# Designing a nanobody against the transcriptional regulator ClgR

The nanobody covers a mostly helical patch of ClgR, where two helices and the short loop between them present arginines, lysines and glutamines around an exposed leucine.

Target sequence: MILVRQEIGDVLRDLRLQKGKTLRQVAGRASVALGYLSEVERGQKEASSEILAAVADALDVPISSIMREVGDRISVLEGLQTFPDVVPDDLASLGGDYAQPELSLR

Starting nanobody: QLQLVESGGGLVQAGGSMRLSCAASGSISDYVFGWHRQAPGKQRELVAAIDDEATYYDDSVKGRFTISRDNTKNTVYLQMNSLKVEDTAVYYCARNKGWTYDSGAYWGQGTQVTVSS

A model of the two together, with the target as the first chain:
Amino acid sequence: MILVRQEIGDVLRDLRLQKGKTLRQVAGRASVALGYLSEVERGQKEASSEILAAVADALDVPISSIMREVGDRISVLEGLQTFPDVVPDDLASLGGDYAQPELSLR
Amino acid sequence: QLQLVESGGGLVQAGGSMRLSCAASGSISDYVFGWHRQAPGKQRELVAAIDDEATYYDDSVKGRFTISRDNTKNTVYLQMNSLKVEDTAVYYCARNKGWTYDSGAYWGQGTQVTVSS
């Protein structure tokens, strides 16, 4: 099962660590409790719109960038759950481009 | 005045393993530590990061590299498995200096890792 709160938490944690910020620094800047932010990052709590906005601001990252990354991660997970066994229609020579680059690994 | 000293680099064959260490002159609790690398002619890039709560890995090293730490020894480690020629770089340990990137970071001197094919 795909849990959106887990993916949001993972993205927030990754961004925070990429920027070299501790949980305490982000929680303080966003005016949220340290324990609450910890639970959000671990997927134990759902961040409200207001909390997400405050954390995004504390990370100096647009909410849109966060949501795009969340969506991208969820899209990958949705692909892993079920792949339809679909072969595209092929005029003799064209089927090879469906070969599998990221395709063959996706 | 924080000092970071990397060690453990050297020459290794592709597919091999190596462990880097970053010894800090003070406590490592409450800080974010990162391992960065810089290949010749390329920009320095973050490979992995760790704090008291969590770890982060660049996609290029996920599943092959593990960052860890020992608070009693004030040391951060990078275990590198299944090494590839593309992993060849100088590896630097860094710790956040302040709240933002504008505050900078403390950097070690770096340790060379060379992966031969």

Numbering runs sequentially along each chain and follows no antibody scheme. At the start, the binder's V32 in CDR1 rests against target L17 and the loop residues G20, K21 and T22. In CDR2, D51 forms a salt bridge with target R16, A54 lies against R13, and Y56 covers D14, L17 and Q18. Framework residue L46 also meets target Q18, while CDR3 reaches K19, G20, Q25 and R29.

All structures and outcomes here are computed predictions, plausible but untested by experiment. Each design is compared with the parent, meaning the best sequence up to that point.

## 1. Y56K and Y101S

Combining Y56K in CDR2 with Y101S in CDR3 gives a design that ranks far lower than the parent. Binder Y56 originally lies across target D14, L17 and Q18 and hydrogen-bonds to Q18, while Y101 leans on target K19. Without the two rings, the model cannot place the nanobody reliably. Lost aromatic packing is a likely cause, though the damage cannot be assigned to either mutation alone.

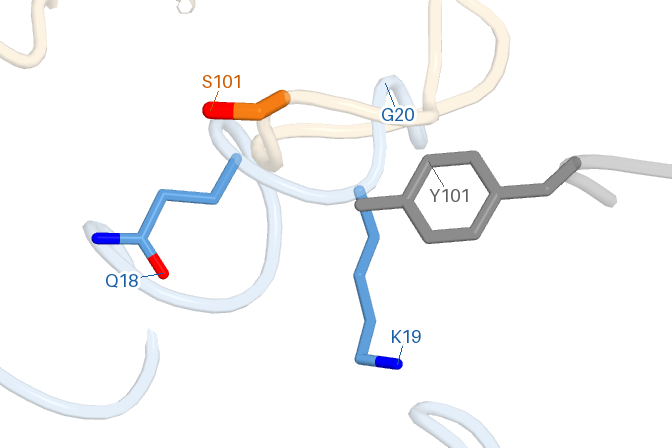
Y101S laid onto the parent's pose near target Q18, K19 and G20, with the old side chain in gray, the new one in orange and target residues in blue. Dashes in these pictures mark polar contacts in a single prediction; the description keeps to bonds found in a majority of the models.

## 2. D102S

The predicted effect of D102S in CDR3 is strongly negative. Binder D102 has no steady contact with the target in this parent, yet the serine variant has no dependable binding pose. The contacts do not explain this result.

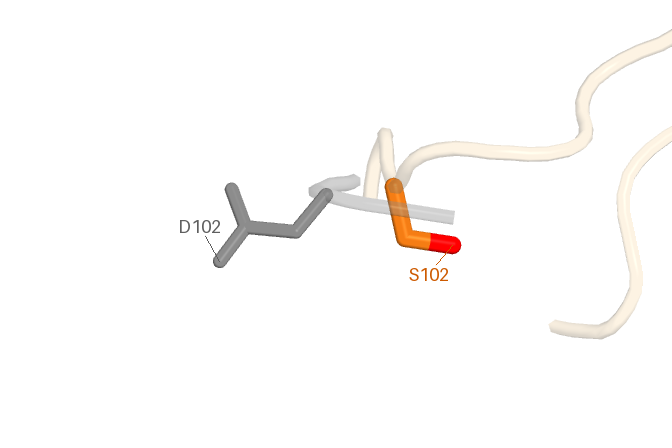
D102S laid onto the parent's pose, with no target residue close enough to draw.

## 3. W99N

With W99N in CDR3, the modelled interaction gets stronger. The tryptophan sits against target Q25 and R29, whereas the asparagine only grazes Q25. Direct contact therefore does not account for the gain. One possibility is that a small polar residue lets CDR3 settle more comfortably against this polar helix. W99N is carried forward.

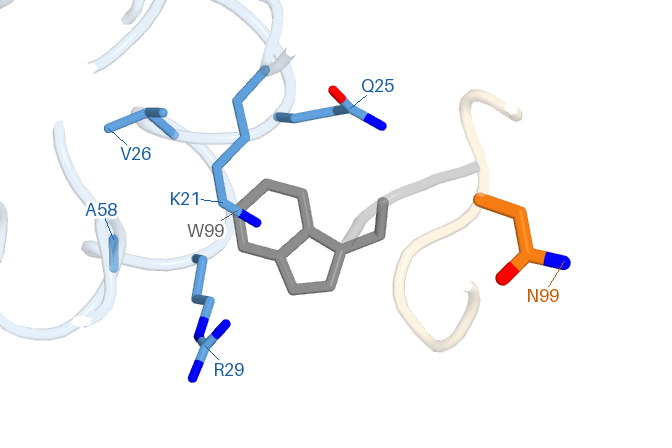
W99N with target K21, Q25, V26, R29 and A58.

## 4. D51Y

D51Y in CDR2 underperforms badly in silico. In the parent, the aspartate pairs with target R16 and touches L17, but with tyrosine no convincing complex emerges. The mutation removes a negative charge beside an arginine and adds a large ring, and either change could be costly.

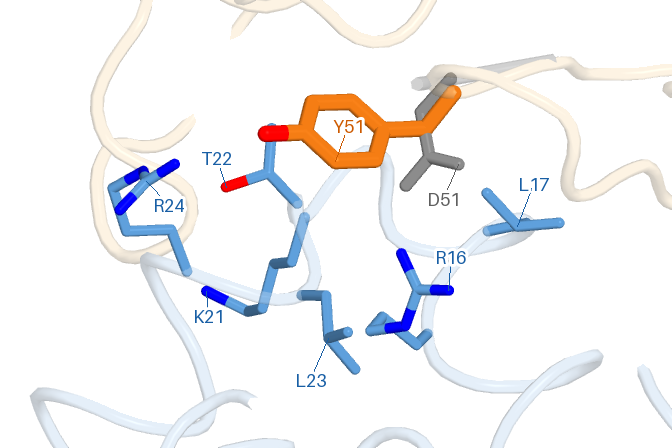
D51Y laid onto the parent's pose among target R16, L17 and K21 through R24.

## 5. V32Y and T55L

When V32Y in CDR1 is paired with T55L in CDR2, the modelled interface deteriorates sharply. Binder V32 fits against target L17, G20, K21 and T22, while T55 only brushes R13 and L17. The double mutant has no reliable placement. A tyrosine may be too large for the space that valine fills beside the target loop, although T55L could also contribute.

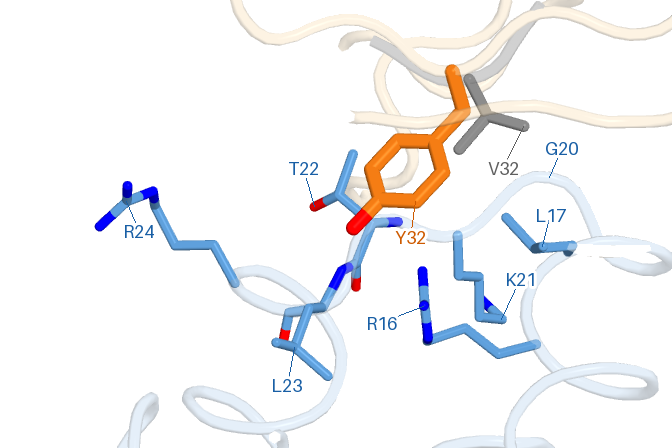
V32Y laid onto the parent's pose beside target R16, L17 and G20 through R24.

## 6. D51W

The D51W design ranks far below the parent. Tryptophan cannot reproduce the aspartate's salt bridge to target R16, and the pose becomes uncertain. Aromatic rings can stack against arginine, but that takes room and the right geometry, and nothing suggests that this site offers them.

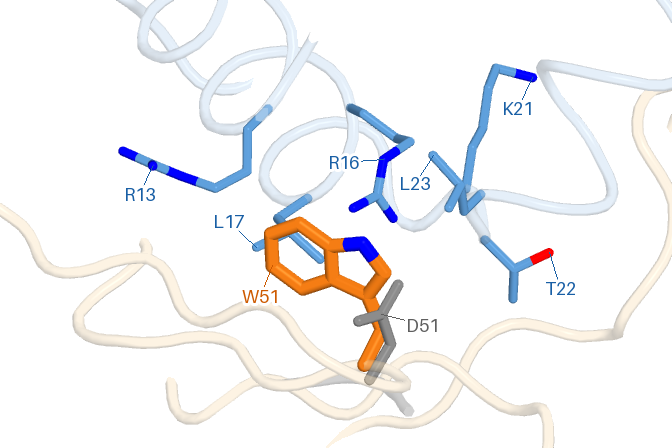
D51W laid onto the parent's pose near target R13, R16, L17 and K21 through L23.

## 7. D51L

D51L makes the modelled interaction much weaker. The parent's contacts with target R16 and L17 give way to a complex that the model cannot settle. Leucine is smaller than the aromatics and could in principle suit the neighboring L17, so the result points toward the missing charge as a problem beyond bulk alone.

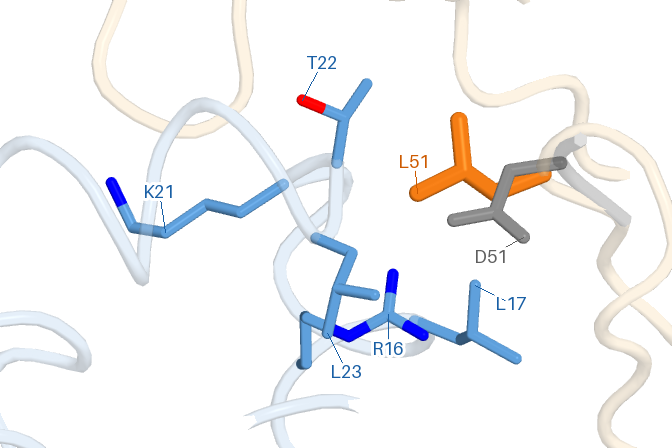
D51L laid onto the parent's pose with target R16, L17, K21, T22 and L23.

## 8. D51N

For D51N, the predicted effect is large and negative. The nanobody adopts a different pose, in which N51 hydrogen-bonds to target S75 and rests on V76 in place of the aspartate's partners R16 and L17. Asparagine is almost the same size as aspartate but neutral, which makes this a fairly clean comparison. It suggests that the charge helps hold the nanobody at its original site.

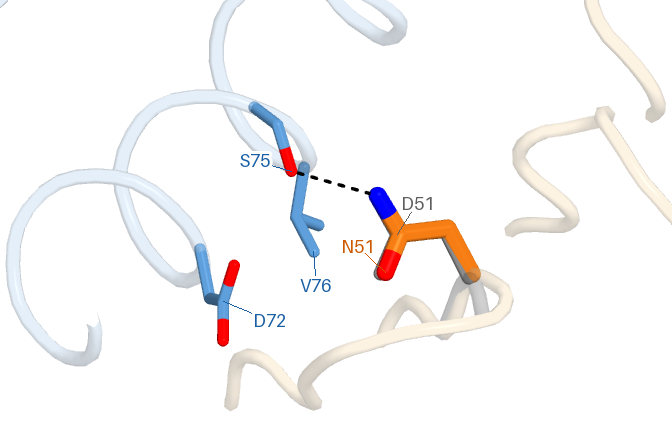
D51N with the parent binder laid onto the new pose, near target D72, S75 and V76.

## 9. D51E

D51E outperforms the parent in silico. Glutamate keeps the salt bridge with target R16, and it also contacts T22 and hydrogen-bonds to the backbone of L23. Its extra methylene plausibly lets the same acidic group reach more partners.

The surrounding interface adjusts too. Binder A49 now meets target L17, the backbone of T100 hydrogen-bonds to target Q25, and Y101 bonds to the backbone of target A58. In exchange, binder E53 leaves target L23, and N96 loses its hydrogen bond to the G20 backbone. The parent now carries W99N and D51E.

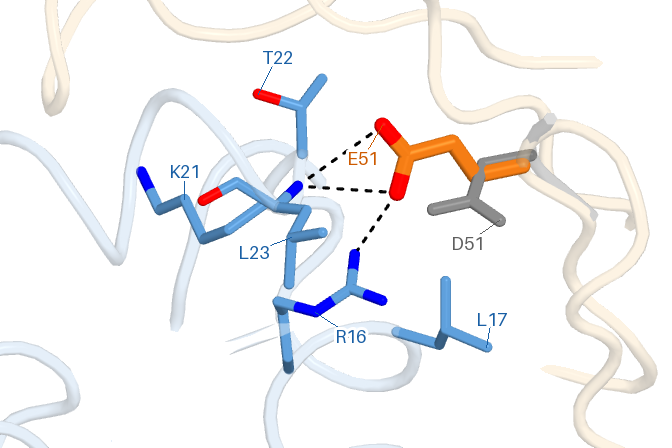
D51E with the parent binder laid onto the new pose, among target R16, L17, K21, T22 and L23.

## 10. Y56I and N96Q

Together, Y56I in CDR2 and N96Q in CDR3 rank far lower than the parent. Binder Y56 spans target D14, L17 and Q18, whereas N96 by now makes only glancing contact with G20, T22 and Q25. The variant yields no trustworthy pose. Isoleucine is hydrophobic but lacks both the flat ring and a side-chain group that can hydrogen-bond to Q18. That makes Y56I the likelier culprit, without ruling out N96Q.

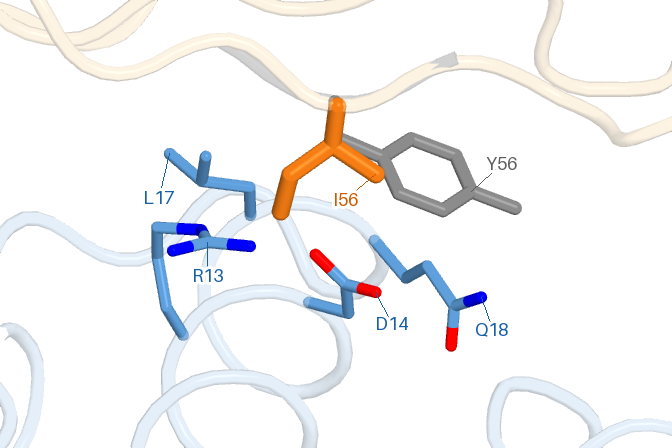
Y56I laid onto the parent's pose against target R13, D14, L17 and Q18.

## 11. Y56P and T100I

The modelled interface deteriorates severely with Y56P in CDR2 and T100I in CDR3. In the parent, Y56 covers the target helix around L17, and T100 uses its backbone to bond to target Q25. The mutant's position on the target is unresolved. Proline removes the ring and constrains the backbone, which could distort CDR2, but again the two mutations cannot be separated.

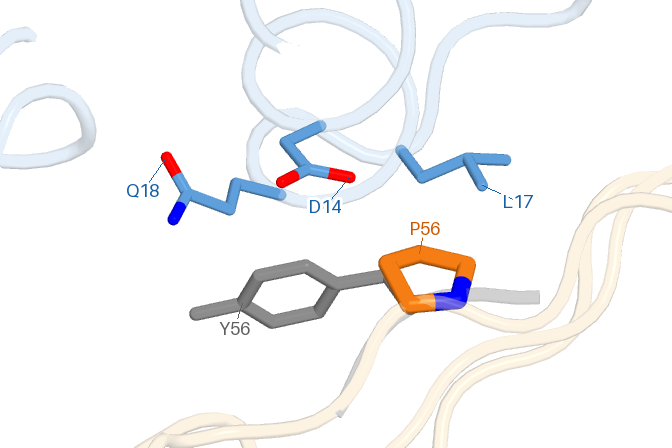
Y56P laid onto the parent's pose beside target D14, L17 and Q18.

## 12. D102S

On the parent carrying W99N and D51E, D102S leaves the ranking essentially unchanged. Here binder D102 forms a salt bridge with target R29, while serine merely skims K21, so that bridge appears dispensable. The same mutation is very damaging in design 2, and the current interface may simply be better able to absorb it. The parent keeps D102.

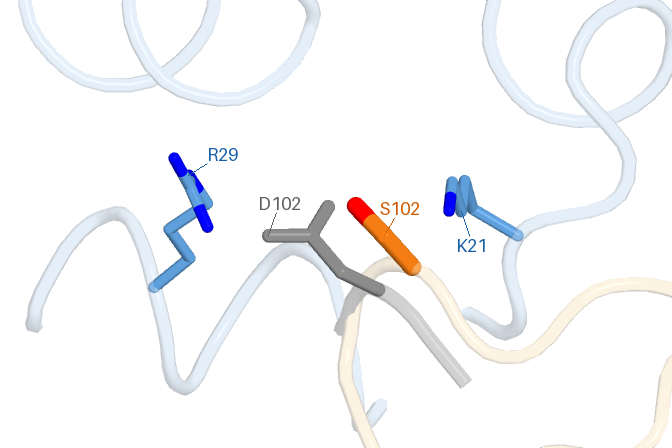
D102S with target K21 and R29.

## 13. G98N

The predicted effect of G98N in CDR3 is neutral. Either residue hydrogen-bonds to target Q25 through its backbone, a contact that needs no particular side chain. Nearby, binder N99 gains a hydrogen bond to target T22 and a contact with R24, while Y101 loses its backbone bond to target K21. These shifts may roughly cancel, and the mutation is not kept.

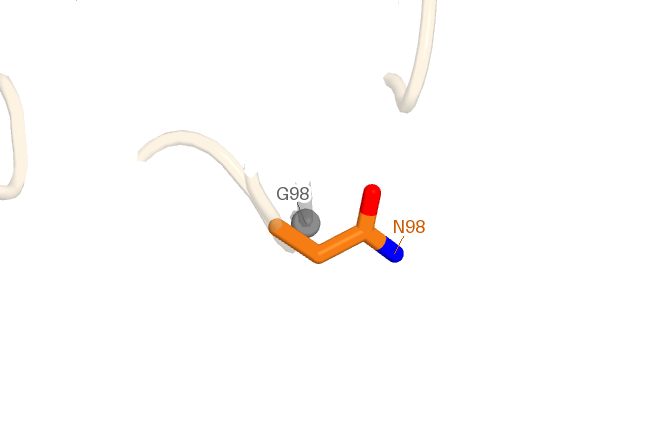
G98N, with no target residue near enough to draw.

## 14. D30N

D30N in CDR1 performs about as well as the parent in silico. Both side chains make only faint contact with target T22. Exchanging an acid for its amide seems to matter little at this peripheral position, unlike the same exchange at binder position 51. The parent stays as it is.

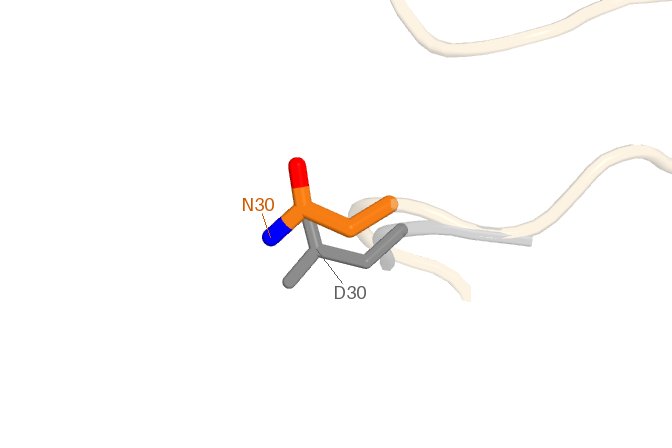
D30N, with no target residue within drawing range.

## 15. D52E and Y106N

With D52E in CDR2 and Y106N in CDR3, the modelled interface improves. Neither position contacts the target steadily, before or after. Elsewhere, the backbone of binder T55 gains a hydrogen bond to target R13, and G98 loses its backbone bond to target Q25. The benefit may be indirect, but the contacts do not establish a cause or show which mutation matters. Both are carried forward.

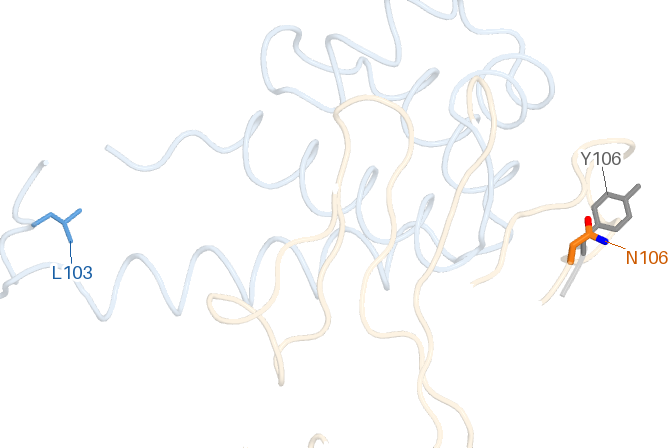
Y106N with target L103.

## 16. E51N

E51N leaves the modelled interaction far weaker. The parent's glutamate engages target R16, T22 and the backbone of L23, and with asparagine the model finds no secure arrangement. The side chain is both shorter and uncharged, so it probably gives up the reach along with the salt bridge. E51 is retained.

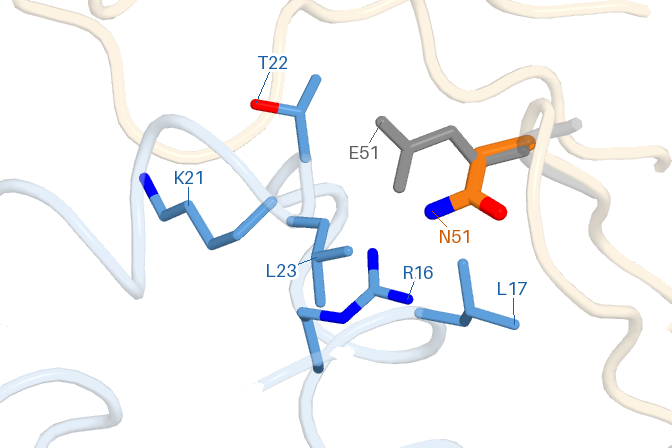
E51N laid onto the parent's pose among target R16, L17, K21, T22 and L23.

## What ClgR wants from a binder

The best design overall is design 15, which carries D51E, D52E, W99N and Y106N. It ranks far higher than the start, and its interface is predicted with confidence.

Final nanobody: QLQLVESGGGLVQAGGSMRLSCAASGSISDYVFGWHRQAPGKQRELVAAIEEEATYYDDSVKGRFTISRDNTKNTVYLQMNSLKVEDTAVYYCARNKGNTYDSGANWGQGTQVTVSS

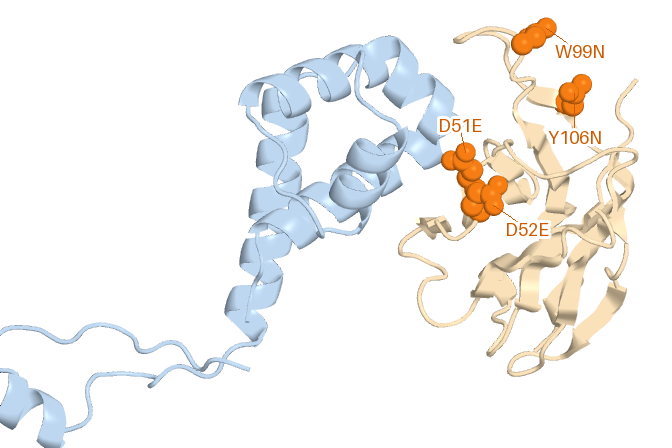
The whole final complex, with the target in pale blue, the binder in pale orange and the side chains that differ from the start as orange spheres.

Above all, the predictions favor an acidic side chain at binder position 51, facing target R16. Glutamate ranks above aspartate, probably because it also reaches T22 and the L23 backbone. Every neutral replacement tried, whether polar, aliphatic or aromatic, ranks far lower.

Around that charge, the favored design surrounds target L17 with binder V32, A49 and Y56. Binder A54 and the T55 backbone meet target R13, while L46 and Y56 meet Q18. A compact hydrophobic residue at 32 and a tyrosine at 56 look like the safest choices, although the evidence for both comes only from double mutants.

In CDR3, the predictions prefer asparagine to tryptophan at 99. Binder Y101 ends up lying against target K21, Q25 and R29 and hydrogen-bonding to the A58 backbone, a role suited to a ring with a polar tip. Binder D102 pairs with target K21 in the final model and is worth keeping, since its predicted importance depends on the rest of the sequence. Positions 30 and 98 tolerate asparagine. The changes to avoid are neutralizing position 51 and, more tentatively, enlarging position 32 or removing the ring at 56.